The binder in this study, a nanobody, covered a patch of beta strands on a PqqD family protein from a Candidatus Helarchaeota archaeon, along with nearby loops and the edge of a helix. The patch mixed greasy and aromatic side chains with charged ones.

The target sequence was: MAKLKLSEDVEIEEKEEYISRELGAVLVNYQTTKFYETNDTGTFIIKLIQGSKTTDEIVEAICAEYEVDEATAQEDFDEFIGKLQQYELIEG

The starting nanobody, numbered sequentially along its chain, was: QVQLQESGGGLVQAGGSLRLSCAASGRTSSINAMGWFRKAPGKEREFVAAILLIIDRTYYADSVKGRFAFSRDNAKNTVYLQMNSLKPEDTAVYYCVALTAGDGDLQDENDYDYWGQGTQVTVSS

Predicted structure:
């Protein structure tokens, strides 16, 4: 099972409630200055990555948390990881 | 949708200081980052500094780190660039920039949606 890891110089800042109407986070690589703002679903995924969950475990967690089928969860997960890869925010 | 107005440029002796201001107006709630680029004669535009507003985190080009300081006044939708220990090499037109996308590269000029008209900074020896 593959495990994902955030890139070495990445900071994560969850948005504070008083400055955001939605829960979410911003990831920024402070060496490359590339950044990506995500919503609550993306924040959920990132916390699982930080908890060293495998990709299969993350997809299962998405299905359980959001009550969506595996195909939908897999597609959304792959799209999200693709964005993080594009901005050098994740290793792999 | 967003307008940026720079001020504070001028002529200063080497070793001196200037403070640039950039006031944002219009749909300012959509702005995720603000920053500064500069254009010197014969050179490409280059990144100077930016703040990622959502997380209040500032980034600087290596050439200005330690000499320039970025700050903001949220009540006025204004950002500032305090430029200390100025060198003749800092002579340029300085552009305020704003980025509205939720992702990007703060050092990539092509990721910024809005540009001010520029303010001239001239550092004499």
């Amino acid at each position: 099972m593959a495990k994902l890891k955030l890139s070495e110089d990445v900071e994560i800042e969850e948005k504070e409630e008083y400055i955001s109407r939605e829960l979410g986070a911003v990831l920024v690589n402070y060496q490359t200055t590339k950044f990506y703002e995500t919503n609550d679903t993306g924040t959920f995924i990132i916390k699982l990555i930080q908890g060293s969950k495998t990709t299969d475990e993350i997809v299962e967690a998405i299905c359980a948390e959001y009550e969506v089928d595996e195909a939908t969860a897999q597609e959304d997960f792959d799209e999200f990881i693709g964005k993080l890869q594009q901005y050098e925010l994740i290793e792999g | 949708q967003v307008q940026l107005q720079e001020s504070g440029g001028g002529l200063v002796q080497a070793g001196g200081s200037l403070r640039l201001s950039c006031a944002a107006s219009g749909r300012t709630s959509s702005i995720n980052a603000m920053g500064w680029f500069r254009k010197a004669p014969g050179k490409e535009r280059e990144f100077v500094a930016a703040i990622l507003l959502i997380i209040d985190r500032t980034y600087y080009a290596d050439s200005v780190k330690g000499r320039f300081a970025f700050s903001r006044d949220n009540a006025k939708n204004t950002v500032y660039l305090q430029m200390n220990s100025l060198k003749p090499e800092d002579t340029a037109v300085y552009y305020c920039v704003a980025l509205t996308a939720g992702d990007g590269d703060l050092q990539d000029e092509n990721d910024y949606d809005y540009w001010g008209q520029g303010t001239q900074v001239t550092v004499s020896s």

Every structure and verdict here came from computer prediction, and none was measured at the bench. At the outset, the binder's CDR3 ran alongside the target strand from T33 to E37, making backbone hydrogen bonds, while its CDR2 lay over target V26, V28 and F35. Each variant was built from the best design so far and compared with it.

The first variant, R57Y in CDR2 with L99F in CDR3, was predicted to be neutral. Binder position 57 traded a salt bridge with target E11 for contact with V28 and Y30, while binder Y59 lost touch with target Y30. The new phenylalanine met target F35, as the leucine had. Gains and losses may have cancelled, and neither change was kept.

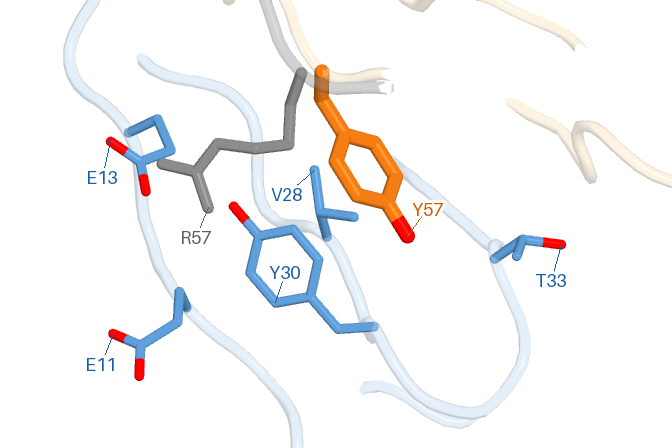
R57Y near target E11, V28 and Y30, with the old side chain gray, the new one orange and target residues blue. Each close-up shows one of several predicted models, with close polar atoms joined by dashes; the text goes by what most predictions agree on, which may be fewer bonds.

G102R, in CDR3, was predicted to be beneficial. Glycine had offered only a backbone hydrogen bond to target E37. Arginine preserved that bond, laid its side chain against E37 and formed a salt bridge with it. A long, positive residue apparently suited this acidic spot, and the variant became the best design so far.

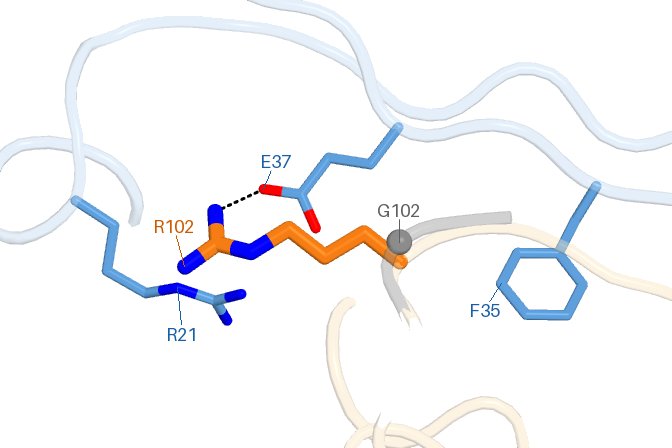
G102R with target R21, F35 and E37.

For L52T in CDR2 with G104S in CDR3, the prediction was strongly deleterious. Binder L52 had rested on target F35, and G104 had hydrogen-bonded to that residue's backbone. The variant could not be placed reliably on the target. Either change might have disturbed the fit around F35, and both were dropped.

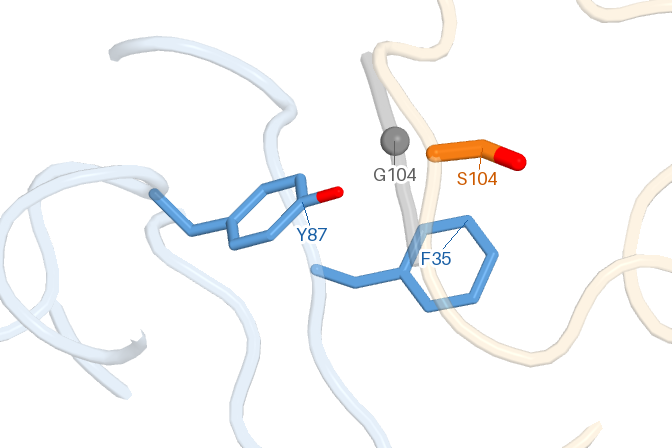
G104S with target F35 and Y87.

L106Y, in CDR3, came out neutral in the prediction. Like leucine, tyrosine bonded to the backbone of target T33 and leaned on T33 and F35, so there seemed to be room for a ring. Nearby, binder Q107 lost a hydrogen bond to target T33, while binder R102 gained a salt bridge to target E22 but approached the like-charged K15. Leucine stayed.

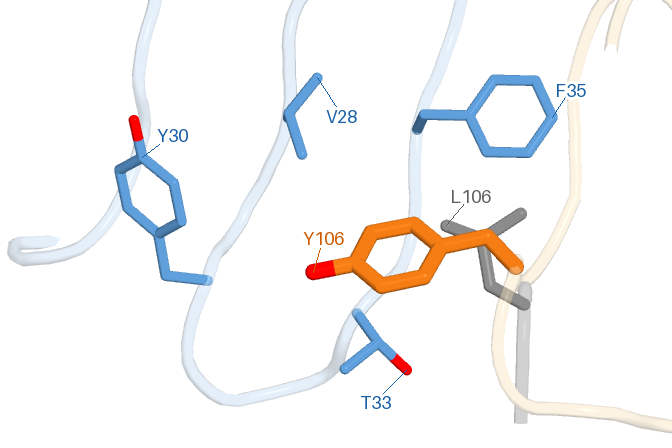
L106Y with target V28, Y30, T33 and F35.

I54L in CDR2 with R102K was predicted to be neutral. Binder position 54 shifted from target Y18 to V26 and F35. Lysine kept the backbone bond and side-chain contact with target E37 but not the salt bridge, so that bridge may have been dispensable, or the leucine may have compensated. Neither change was adopted.

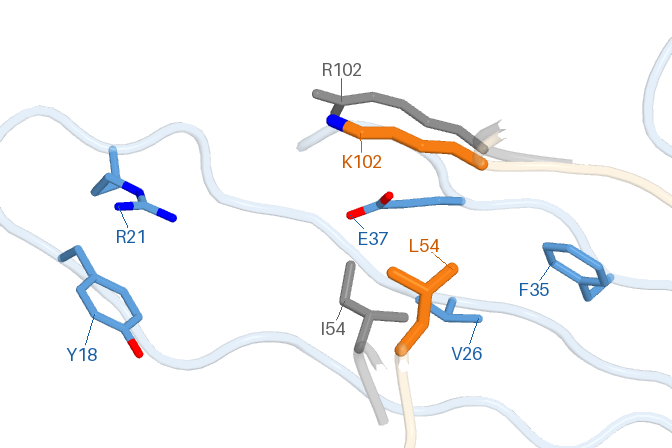
I54L and R102K with target Y18, V26, F35 and E37.

The CDR2 pair L53N and I54S was predicted to be beneficial. Binder position 53 made no lasting contact before or after. At 54, isoleucine's contact with target Y18 gave way to a serine hydrogen bond with E37, which binder N32 in CDR1 now bonded as well. Polar partners for that carboxylate plausibly helped, though neither change could be credited alone. Both were carried forward.

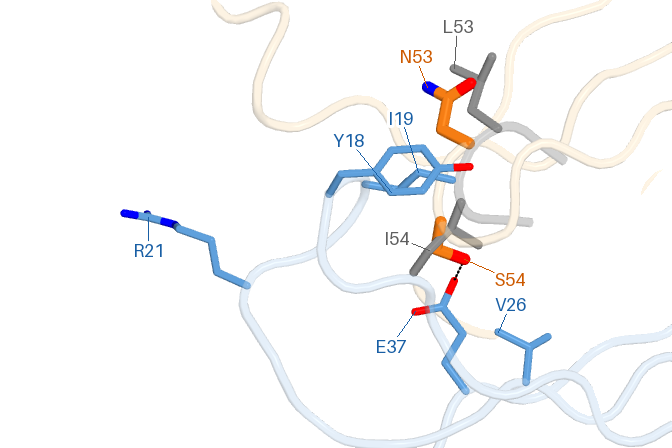
L53N and I54S with target Y18, I19 and E37.

N53L with D105G, in CDR3, had a neutral predicted effect. Binder position 53 again stayed clear of the target. Aspartate 105 had hydrogen-bonded to target T33 and rested against K34, whereas glycine merely grazed the strand. Binder L106 gained a hydrogen bond to target T33 as Q107 lost one. The aspartate appeared replaceable, but the pair was not kept.

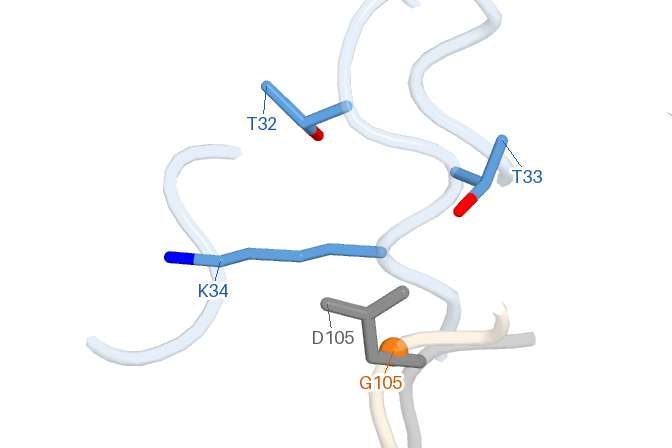
D105G with target T32, T33 and K34.

R102G with G104A was predicted to be deleterious. Both binder positions kept their backbone bonds, but removing the arginine cost the salt bridges to target E22 and E37. Alanine pressed against target F35, and binder D103 gained a salt bridge to target K83. Reversing an earlier gain probably hurt, and the alanine's share remained unclear. Both were discarded.

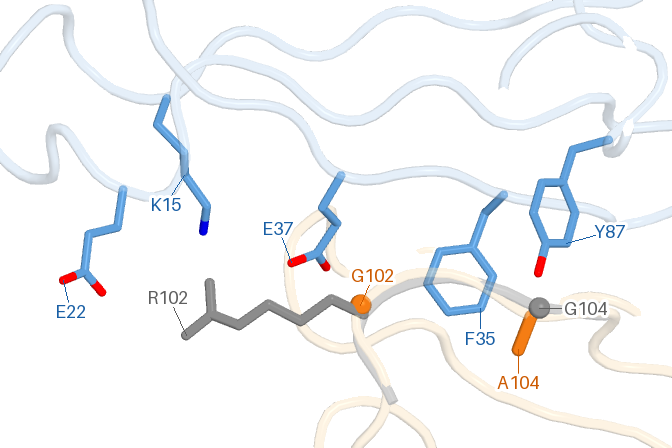
R102G and G104A with target E22, F35 and E37.

Combining D56L in CDR2 with G104N was predicted to be severely deleterious. Binder D56 had had no stable partner on the target, while G104 had held the backbone of target F35. No trustworthy binding mode emerged. Suspicion fell on the side chain added at 104, though the pairing left that unproven, and neither change survived.

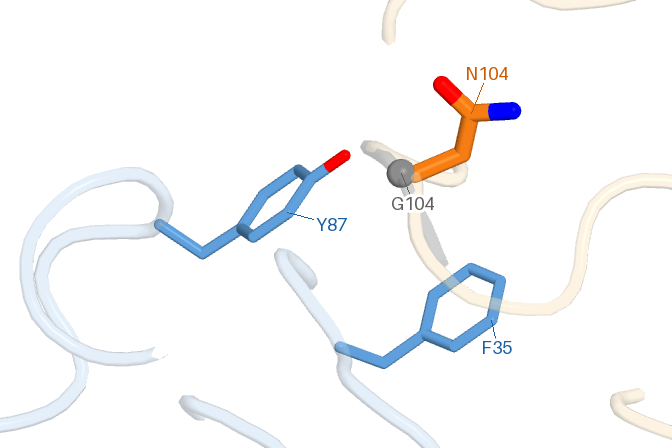
G104N with target F35 and Y87.

L106V was predicted to be strongly deleterious and was set aside. Valine kept the backbone bond to target T33 and the contact with F35, but no longer lay against T33. Binder Q107 lost a hydrogen bond to that residue too, although neutral variants had done the same. The likelier explanation was that short, beta-branched valine could not fill the space that leucine and tyrosine did.

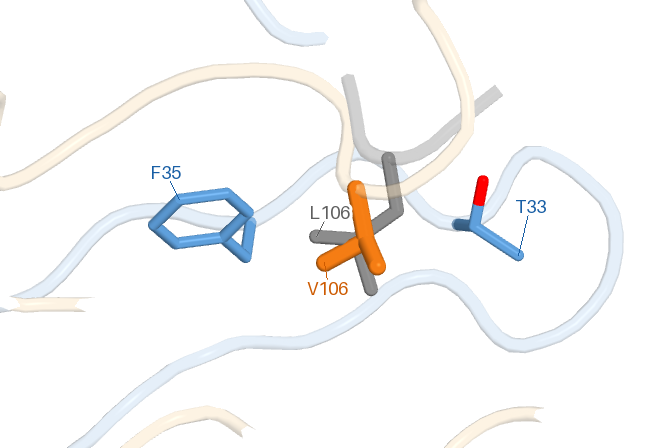
L106V with target T33 and F35.

L52S with D103Y, in CDR3, drew a strongly deleterious prediction. Binder L52 had covered target F35, and D103 had nestled against target Y36 and Y87, hydrogen-bonding to the latter. The variant's position on the target was too uncertain to interpret. Lost hydrophobic cover or the bulky new ring could have been responsible, and both changes were dropped.

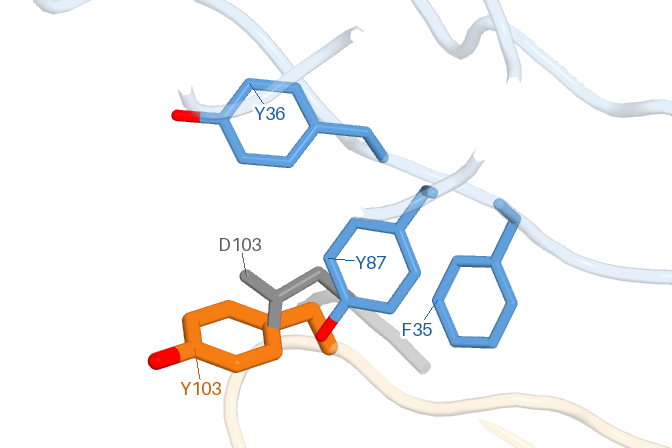
D103Y with target F35, Y36 and Y87, the variant laid onto the earlier design's pose.

G104F with Q107N, both in CDR3, was predicted to be highly deleterious. Binder G104 had paired with the backbone of target F35, and Q107 had touched and hydrogen-bonded to target T33. No dependable complex was found. A ring might have crowded the strand, or the shorter amide might have fallen short of T33. Neither was retained.

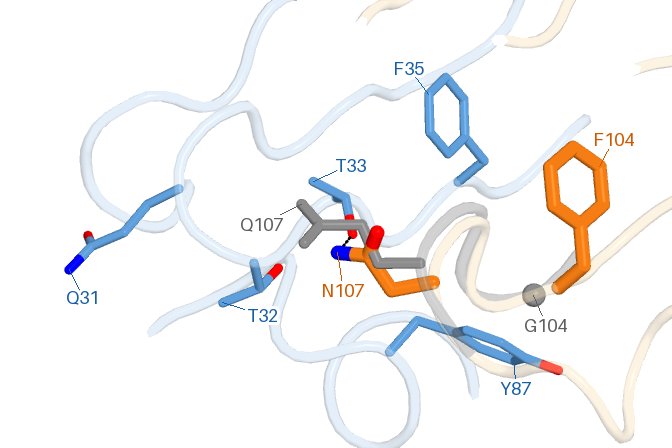
G104F and Q107N with target T33, F35 and Y87.

The prediction for D103E with D105N was beneficial. Glutamate kept the contacts with target Y36 and Y87 and, with its extra methylene, formed a salt bridge to K83 on the helix. Asparagine met target T33 and K34 as aspartate had. Binder S54, L106 and Q107 also gained hydrogen bonds to target E16, T33 and Q31, respectively. The changes were not tested separately, and together they gave the new best design so far.

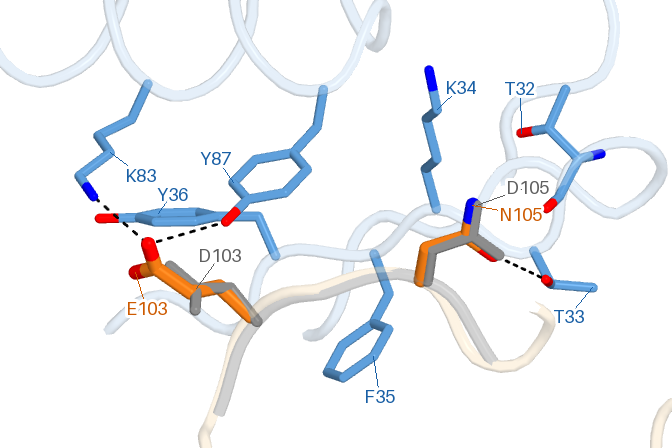
D103E and D105N with target T33, K34, Y36, K83 and Y87.

S54Y was predicted to be neutral. Serine had touched target K15 and hydrogen-bonded to E37 and the backbone of E16. Tyrosine gave up those bonds and spread across target E13, K15 and V26, while binder N32 lost its bond to target E37. Broader surface contact seemed to offset the lost polar interactions, and serine stayed.

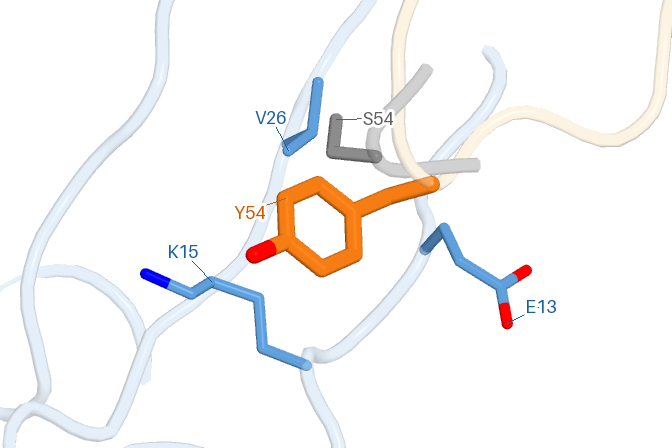
S54Y with target E13, K15 and V26, the old binder laid onto the new pose.

On its own, G104S was predicted to be deleterious. The backbone bond to target F35 survived, but the serine now pressed on that residue. Binder L99 lost contact with target F35, and binder E103 lost its hydrogen bond to target Y87. Even a small side chain seemed to displace its neighbours, so glycine was kept.

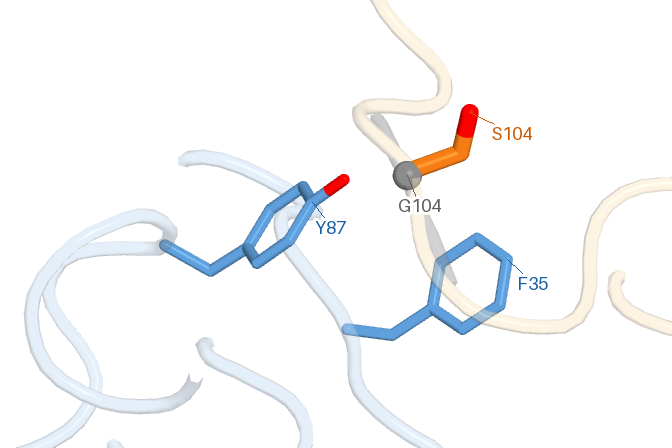
G104S with target F35 and Y87.

G104F alone was predicted to be strongly deleterious and was rejected. Where glycine had bonded to the backbone of target F35, phenylalanine left no credible binding mode. Every variant with a side chain here had fared worse, suggesting that the close approach to the strand left room only for glycine.

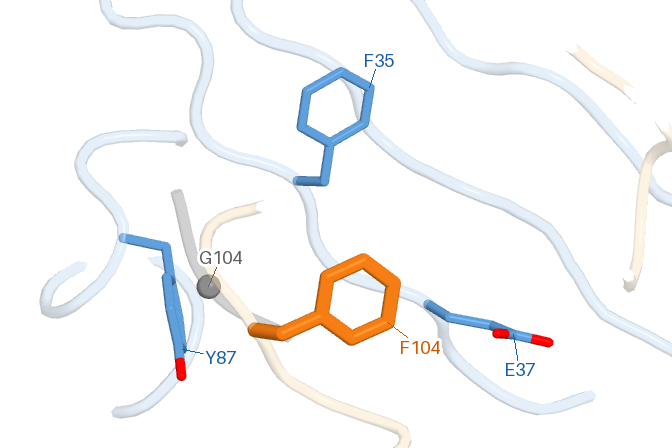
G104F with target F35, E37 and Y87.

The best design overall carried L53N, I54S, G102R, D103E and D105N. It was predicted to be far better than the start, although confidence in its modelled interface was only moderate.

Its sequence was: QVQLQESGGGLVQAGGSLRLSCAASGRTSSINAMGWFRKAPGKEREFVAAILNSIDRTYYADSVKGRFAFSRDNAKNTVYLQMNSLKPEDTAVYYCVALTAREGNLQDENDYDYWGQGTQVTVSS

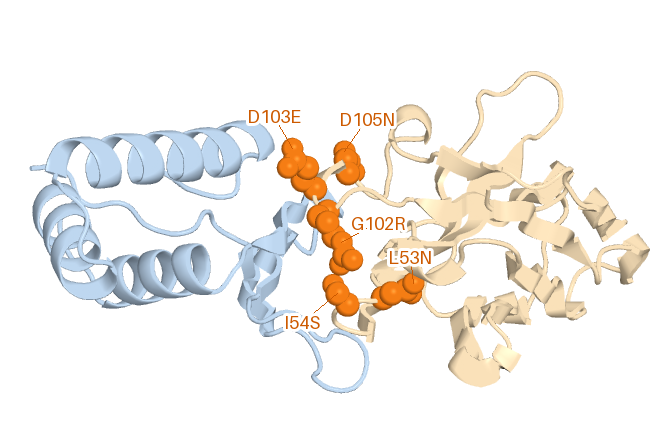
The final complex, with the target pale blue, the binder pale orange and side chains that differ from the start as orange spheres.

Taken together, the predictions favored a binder whose CDR3 backbone, at 102, 104 and 106, paired with target E37, F35 and T33. They favored glycine at binder 104 and a substantial hydrophobic side chain at 106, either leucine or tyrosine. At binder 102 they favored a long, positive residue against target E37. Glutamate at 103, reaching target Y87 and K83, was favored in combination with asparagine at 105.

Around that core, binder L52 and L99 covered target F35, and binder Q107 held target T33, though none was changed alone. Binder position 54 accepted either serine's hydrogen bonds or tyrosine's broader contact. The predictions argued against any side chain tried at 104, against valine at 106 and, less certainly, against a small polar residue at 52.